Replacements in a minibinder against a PadR family regulator

A tryptophan in the last helix of the target stood out in a site rich in aromatic side chains. The target was a PadR family transcriptional regulator from Ravarandavirus, and the binder was an 86-residue helical minibinder. All structures and binding effects here were predicted by a model and are not experimental findings.

Target sequence: MTKLSHLYTIAPTHTQLNLNQAVWWVCFLLKSSNTYHTDIKNKLQRDYPNFKLSSCILDQALSLLRNEKLVTTTDQPTGTRGAKRKIYAIAPAGQSLVNDFANLWRQFTNG

Starting binder: SKLKKKAMKELMEVLNEYENLPEKDEKSVEEFAKKVADVVAEYYKKIGKYNPEKKELLENHIKERILNGESPQNVIFMIQLFIKED

Structure prediction before any mutation:
Amino acid sequence: MTKLSHLYTIAPTHTQLNLNQAVWWVCFLLKSSNTYHTDIKNKLQRDYPNFKLSSCILDQALSLLRNEKLVTTTDQPTGTRGAKRKIYAIAPAGQSLVNDFANLWRQFTNG
Amino acid sequence: SKLKKKAMKELMEVLNEYENLPEKDEKSVEEFAKKVADVVAEYYKKIGKYNPEKKELLENHIKERILNGESPQNVIFMIQLFIKED
Repeated sequence: MTKLSHLYTIAPTHTQLNLNQAVWWVCFLLKSSNTYHTDIKNKLQRDYPNFKLSSCILDQALSLLRNEKLVTTTDQPTGTRGAKRKIYAIAPAGQSLVNDFANLWRQFTNG
Repeated sequence: SKLKKKAMKELMEVLNEYENLPEKDEKSVEEFAKKVADVVAEYYKKIGKYNPEKKELLENHIKERILNGESPQNVIFMIQLFIKED
């Protein structure tokens, strides 16, 4: 019992993204490439594994961004017969807002 | 990069240490900001892009955001997004 407790103290830590963070994650990804819902989640897990993004929060973030006209969608075939996915793209207004916010943070994190 | 991923893990360790403090006050925010800026500075030293003036600016920026109500978790997330690749 006590010998095994040392192994558990090295477990990785993680935290959940809230709605505002999910909005920024979506915008961060979409400023450089268009993509689909599952890829947005997978890239967070791949590149920032200590952070989690639920489908519920991601859906809310995408809905908010679409309603504010900061993000648009198109349908794309997946290469599998009959399957389609929404492809999200940042709109010009969204690009402008994301760039201004990114520049603010970058001035403090670039050295 | 492996260096960036290591720095990101160290930032999470600093966050977890802060979140686990029994009480949080302005002094604990100052210590958090210092530790985070140290991790970022050590990363930039390893990739040959260190600027000591930027370390002080980042430390003060972190402190100001948290004292104005921004969560330390969000600050760490934003830093991880915006630190440069080598």

The binder's fourth helix laid F77, M78, L81 and F82 across the aromatic surface, while its third helix covered target W105 and F108. Each mutant was compared with the template, meaning the best design up to that point.

The Q80→Y replacement reduced predicted affinity for the target. In the fourth helix, tyrosine lay against target Y48 just as glutamine had, so the ring found no new partner. Binder Q73 meanwhile lost touch with target T15 and F51.

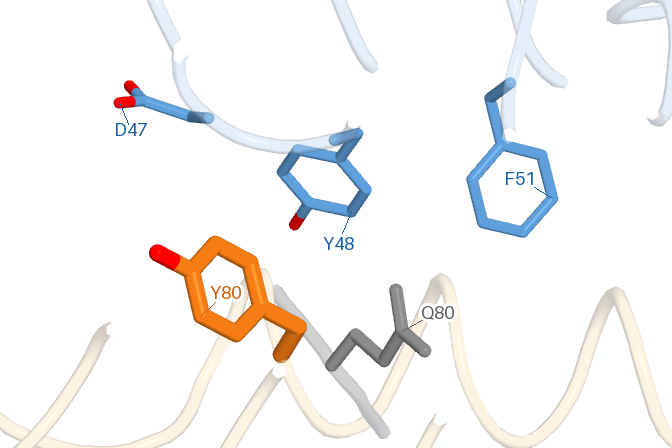
Q80→Y beside target D47, Y48 and F51, with the old side chain gray, the new one orange and target residues blue. Throughout, dashed lines are the polar contacts of just the one model drawn; the description keeps to bonds found in a majority of the models.

Following Y44→Q/N51→H/Q80→Y, modelled binding was reduced. In the second helix, Q44 kept the hydrogen bond to the backbone of target T109 but lost the tyrosine's packing along T109 to G111. In the next loop, H51 let go of target G111. These losses may have outweighed a new bond from Y80 to the backbone of target D47.

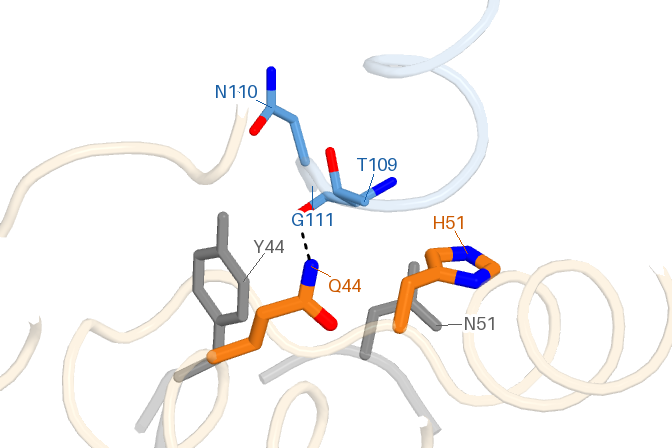
Y44→Q/N51→H with target T109, N110 and G111.

K84→N seemed to help predicted binding, and this mutant became the template. Late in the fourth helix, lysine had rested on target N110, whereas asparagine met target Y48 in a shifted pose. Binder K54 gained packing against target Q107 and F108, so the benefit may have come from the overall repositioning.

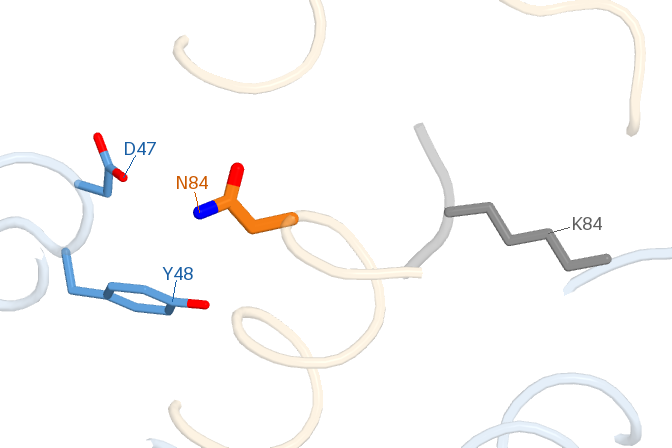
K84→N near target D47 and Y48, with the old binder laid onto the new pose.

The set K54→G/N74→D/E85→L underperformed the template in the predictions. Glycine in the third helix gave up the lysine's hydrogen bonds to the target backbone at R106, Q107 and N110. In the fourth helix, D74 bonded to target N18 as well as Q21, and L85 stayed on target F28. The pose moved and binder M12 left target N50 and F51, but no single replacement could be blamed.

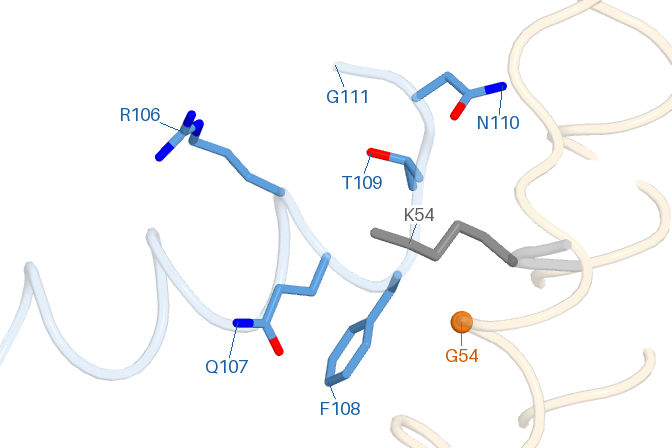
K54→G beside target R106 through G111.

With F82→A in place, the binder was expected to bind worse. The phenylalanine had reached from the fourth helix to target A102, W105, R106 and T109, while alanine only grazed W105 and T109. Removing the ring probably cost buried surface that little else in this mutant made up for.

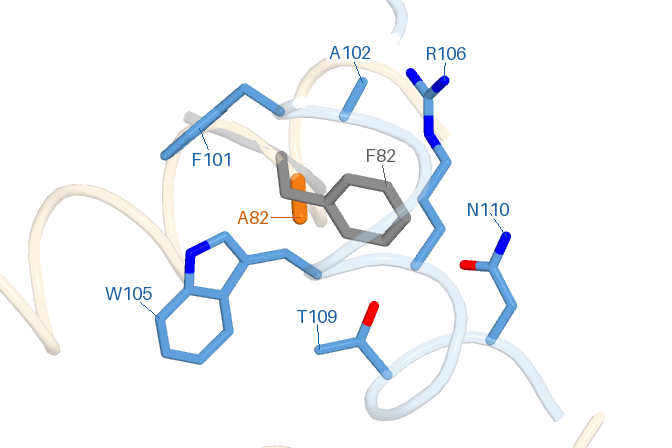
F82→A with target A102, W105, R106 and T109.

The I83→L/E85→L replacements enhanced predicted affinity and were carried forward. Position 83 had no lasting target contact with either side chain. L85 kept the glutamate's contact with target F28 and added A102, a nonpolar patch that should suit leucine better than a carboxylate. That made L85 the likelier contributor, although neither replacement was tried alone.

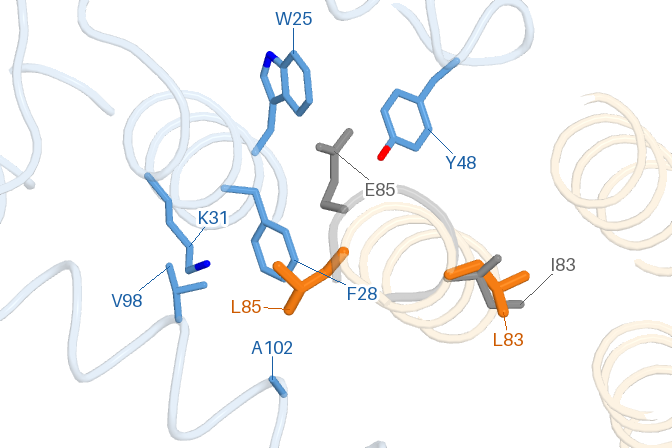
I83→L/E85→L with target W25, F28, Y48 and A102.

Following Y44→D/F82→G, computed binding was greatly reduced. The short aspartate scarcely reached target T109, where tyrosine had covered T109 and N110. Glycine exchanged the phenylalanine's broad packing for a backbone hydrogen bond to target W105, and binder L58, H61 and R65 all lost that tryptophan. Removing both rings may have left the target's last helix poorly supported.

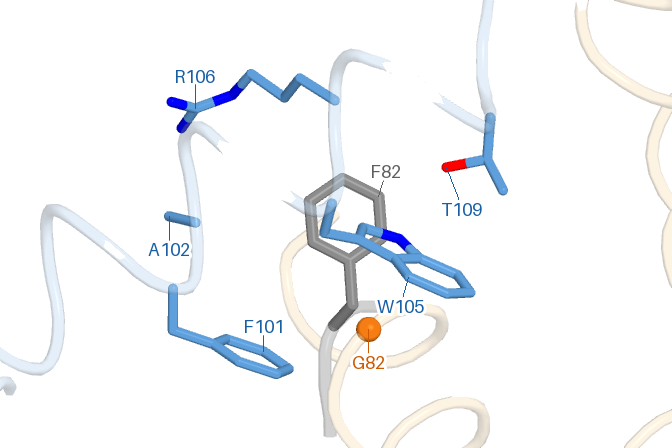
F82→G facing target F101, A102, W105, R106 and T109.

K49→R/N74→D/M78→K appeared to hurt modelled binding. Loop residue 49 remained marginal, and D74 bonded to target N20 and Q21. M78 had lain among target Q21, W24, F101 and W105, of which lysine kept only W24 and F101. A charge among these rings was probably unfavorable, and the pose shifted, taking binder M8 and M12 off target Y48, N50 and F51.

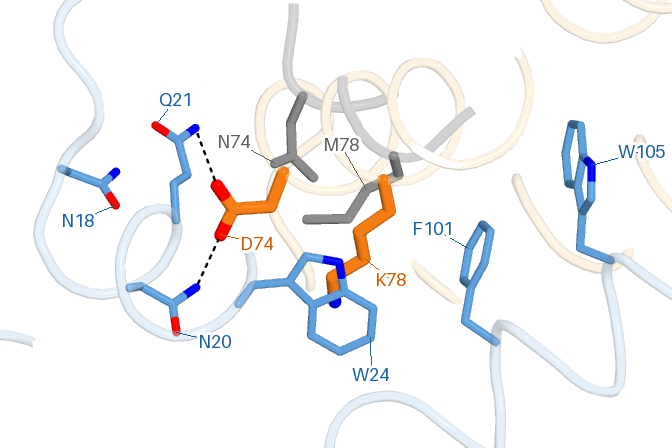
N74→D/M78→K with target N20, Q21, W24, F101 and W105.

Set against the template, K49→R/N74→D fell short in predicted binding. R49 settled against target N110, and D74 traded the asparagine's packing on target Q21 for a bond to N18, keeping the bond to Q21. The contacts did not explain the loss, but the result showed that M78→K need not have been the only problem in the previous mutant.

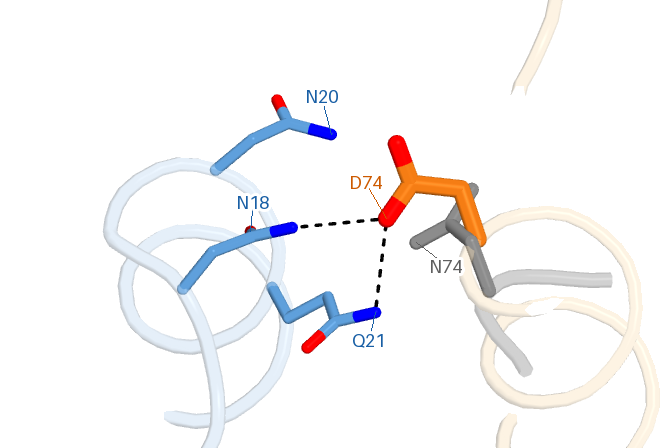
N74→D beside target N18, N20 and Q21.

With K54→G/N74→D/F82→G in place, the binder was predicted to bind better, and it became the template. G54 surrendered most of the lysine's contact with target Q107 to T109, D74 bonded to target N18 and Q21, and the G82 backbone bonded to target W105. In a shifted pose, W105 left binder L58 and H61, met V40 and formed a hydrogen bond with Y44. Each replacement had appeared in a losing mutant, so the gain seemed to depend on the combination. The glycines may have made room for a new seating of the tryptophan, supported by the tyrosine that Y44→D/F82→G had lacked.

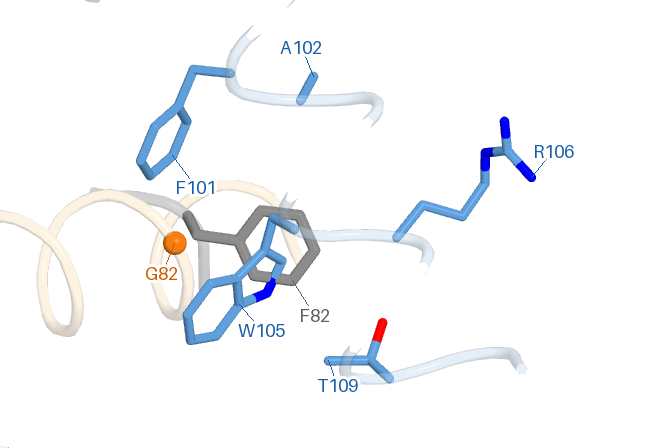
F82→G with target F101, A102, W105, R106 and T109.

The K55→R/L83→D replacements sharply reduced predicted affinity. In the third helix, R55 lost the lysine's faint contact with target F108, while position 83 only brushed target W105 before and after. Such small changes hardly explained the result. Aspartate may have disturbed the fourth helix, since binder F77 lost target L44 and Y48, and binder L81 lost target F101.

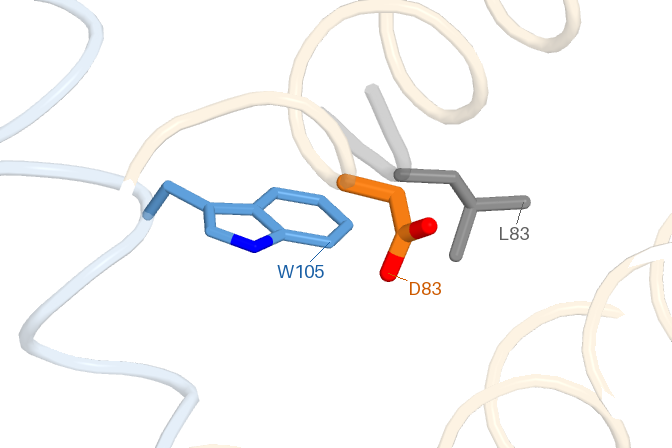
L83→D near target W105.

Following K49→L/L81→F/D86→M, predicted binding was greatly reduced. The binder could not be placed reliably, so its new contacts were unknown. Loop residues K49 and D86 had been peripheral, whereas L81 had fitted between target F28, Y48 and F101, which made crowding by the larger ring one possible cause.

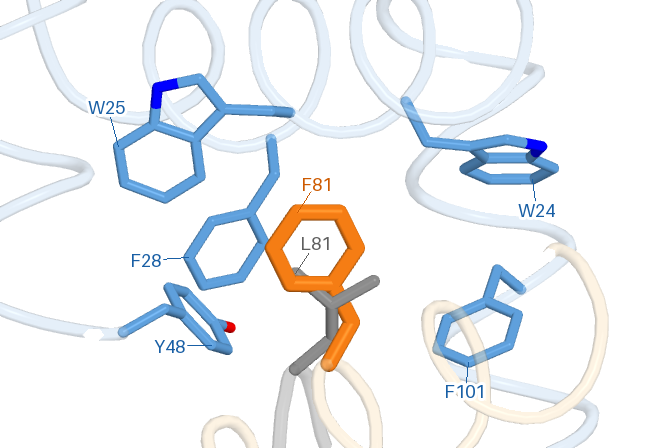
L81→F with target W24, W25, F28, Y48 and F101.

N51→D/G54→R seemed to hurt binding in the model. Arginine reached target Q107 to T109 and made backbone bonds there that glycine had not. However, D51 lost the asparagine's bond to the backbone of target N110, and binder N84 lost its bond to target D47. Restoring a long basic side chain apparently did not compensate.

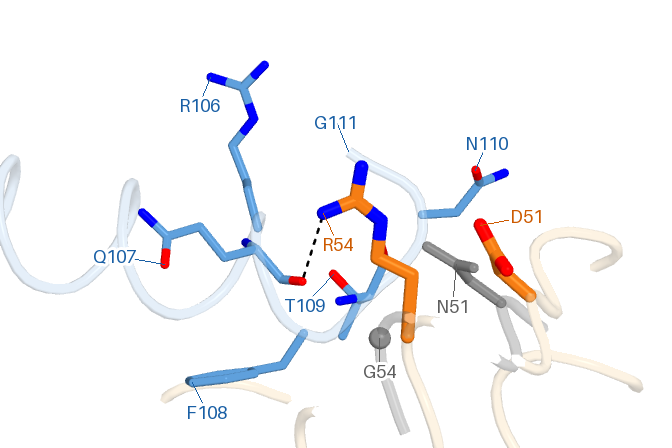
N51→D/G54→R along target R106 through G111.

The set F77→W/I79→W/G82→Y ranked far below the template in computed binding. W77 kept the phenylalanine's partners and added a bond to the backbone of target Q21, W79 extended from target W105 to T109, and Y82 covered target F101, W105 and R106. Yet W105 returned to binder H61 and R65 and lost V40 and Y44, suggesting that the added bulk undid its newer seating.

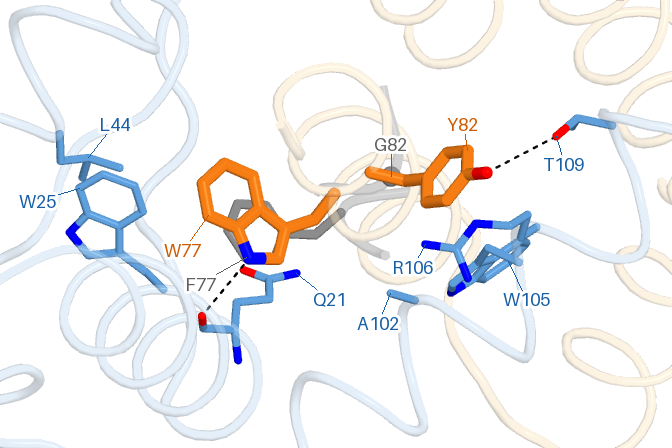
F77→W/G82→Y with target Q21, W25, L44, W105 and T109.

With G54→I/L81→Y in place, the binder was expected to bind much worse. Isoleucine rested on target F108 and T109, where glycine had made little contact. Y81 kept target F28 and F101, but the leucine's packing on Y48 gave way to a backbone hydrogen bond, and binder F77 lost target L44. The ring may have been too large, though its effect was not isolated.

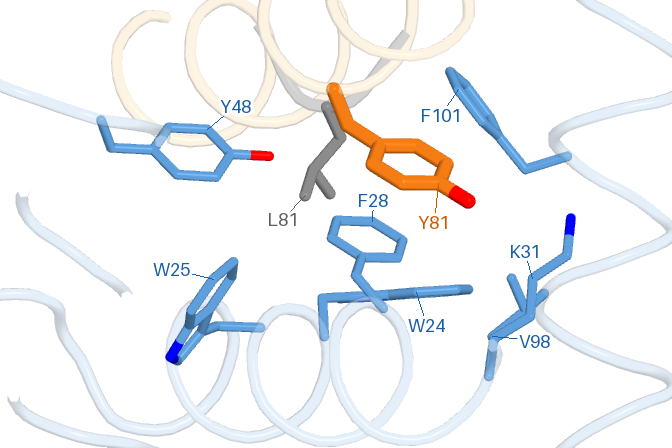
L81→Y among target W24, W25, F28, Y48 and F101.

The D74→Y/L81→F replacements strongly reduced predicted affinity. Y74 leaned on target Q21 without the aspartate's hydrogen bonds to N18 and Q21. F81 touched target W24 in place of Y48, and binder N84 came away from target D47 and Y48. Both lost polar bonds and crowding could have contributed.

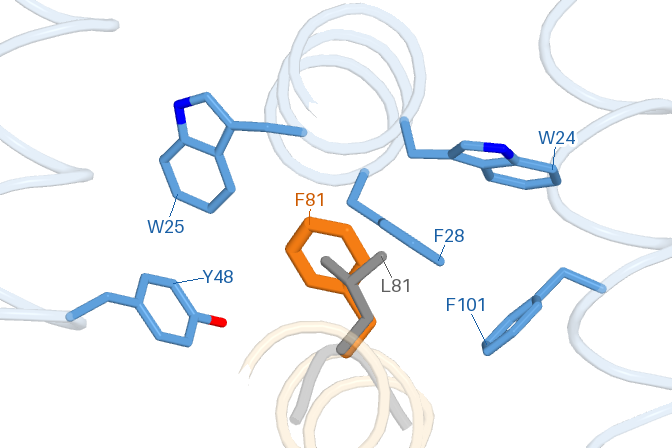
L81→F beside target W24, W25, F28, Y48 and F101.

The best design overall carried K54→G/N74→D/F82→G/I83→L/K84→N/E85→L. It was predicted to bind far better than the starting binder, with a confidently modelled interface.

Final binder: SKLKKKAMKELMEVLNEYENLPEKDEKSVEEFAKKVADVVAEYYKKIGKYNPEGKELLENHIKERILNGESPQDVIFMIQLGLNLD

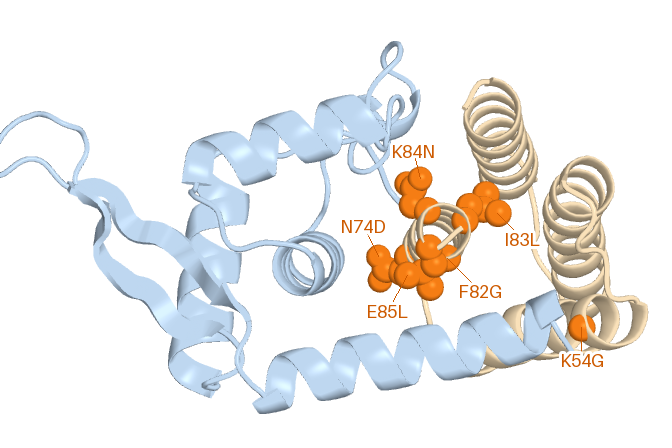
The whole final complex, with the target pale blue, the binder pale orange and side chains that differ from the start as orange spheres.

The predictions favored an interface carried by the binder's fourth helix, with a hydrophobic core of moderate bulk. Phenylalanine at 77 lay among target L17, W25, L44, Y48 and F51, methionine at 78 met target F101, and leucines at 81 and 85 covered target F28 and F101. Short polar side chains flanked this core, with binder Q73 and D74 at target Q21 and binder N84 at target D47 and Y48. Target W105 was best accommodated by binder V40, Y44 and I79 and the backbone of G82, although the glycines at 54 and 82 and aspartate at 74 were favored only together. The predictions went against mutants that put an aromatic ring at 80 or 81, placed a charge at 78 or 83, replaced Y44 or N51, or enlarged 77, 79 and 82 at once, with most of that evidence coming from combined replacements.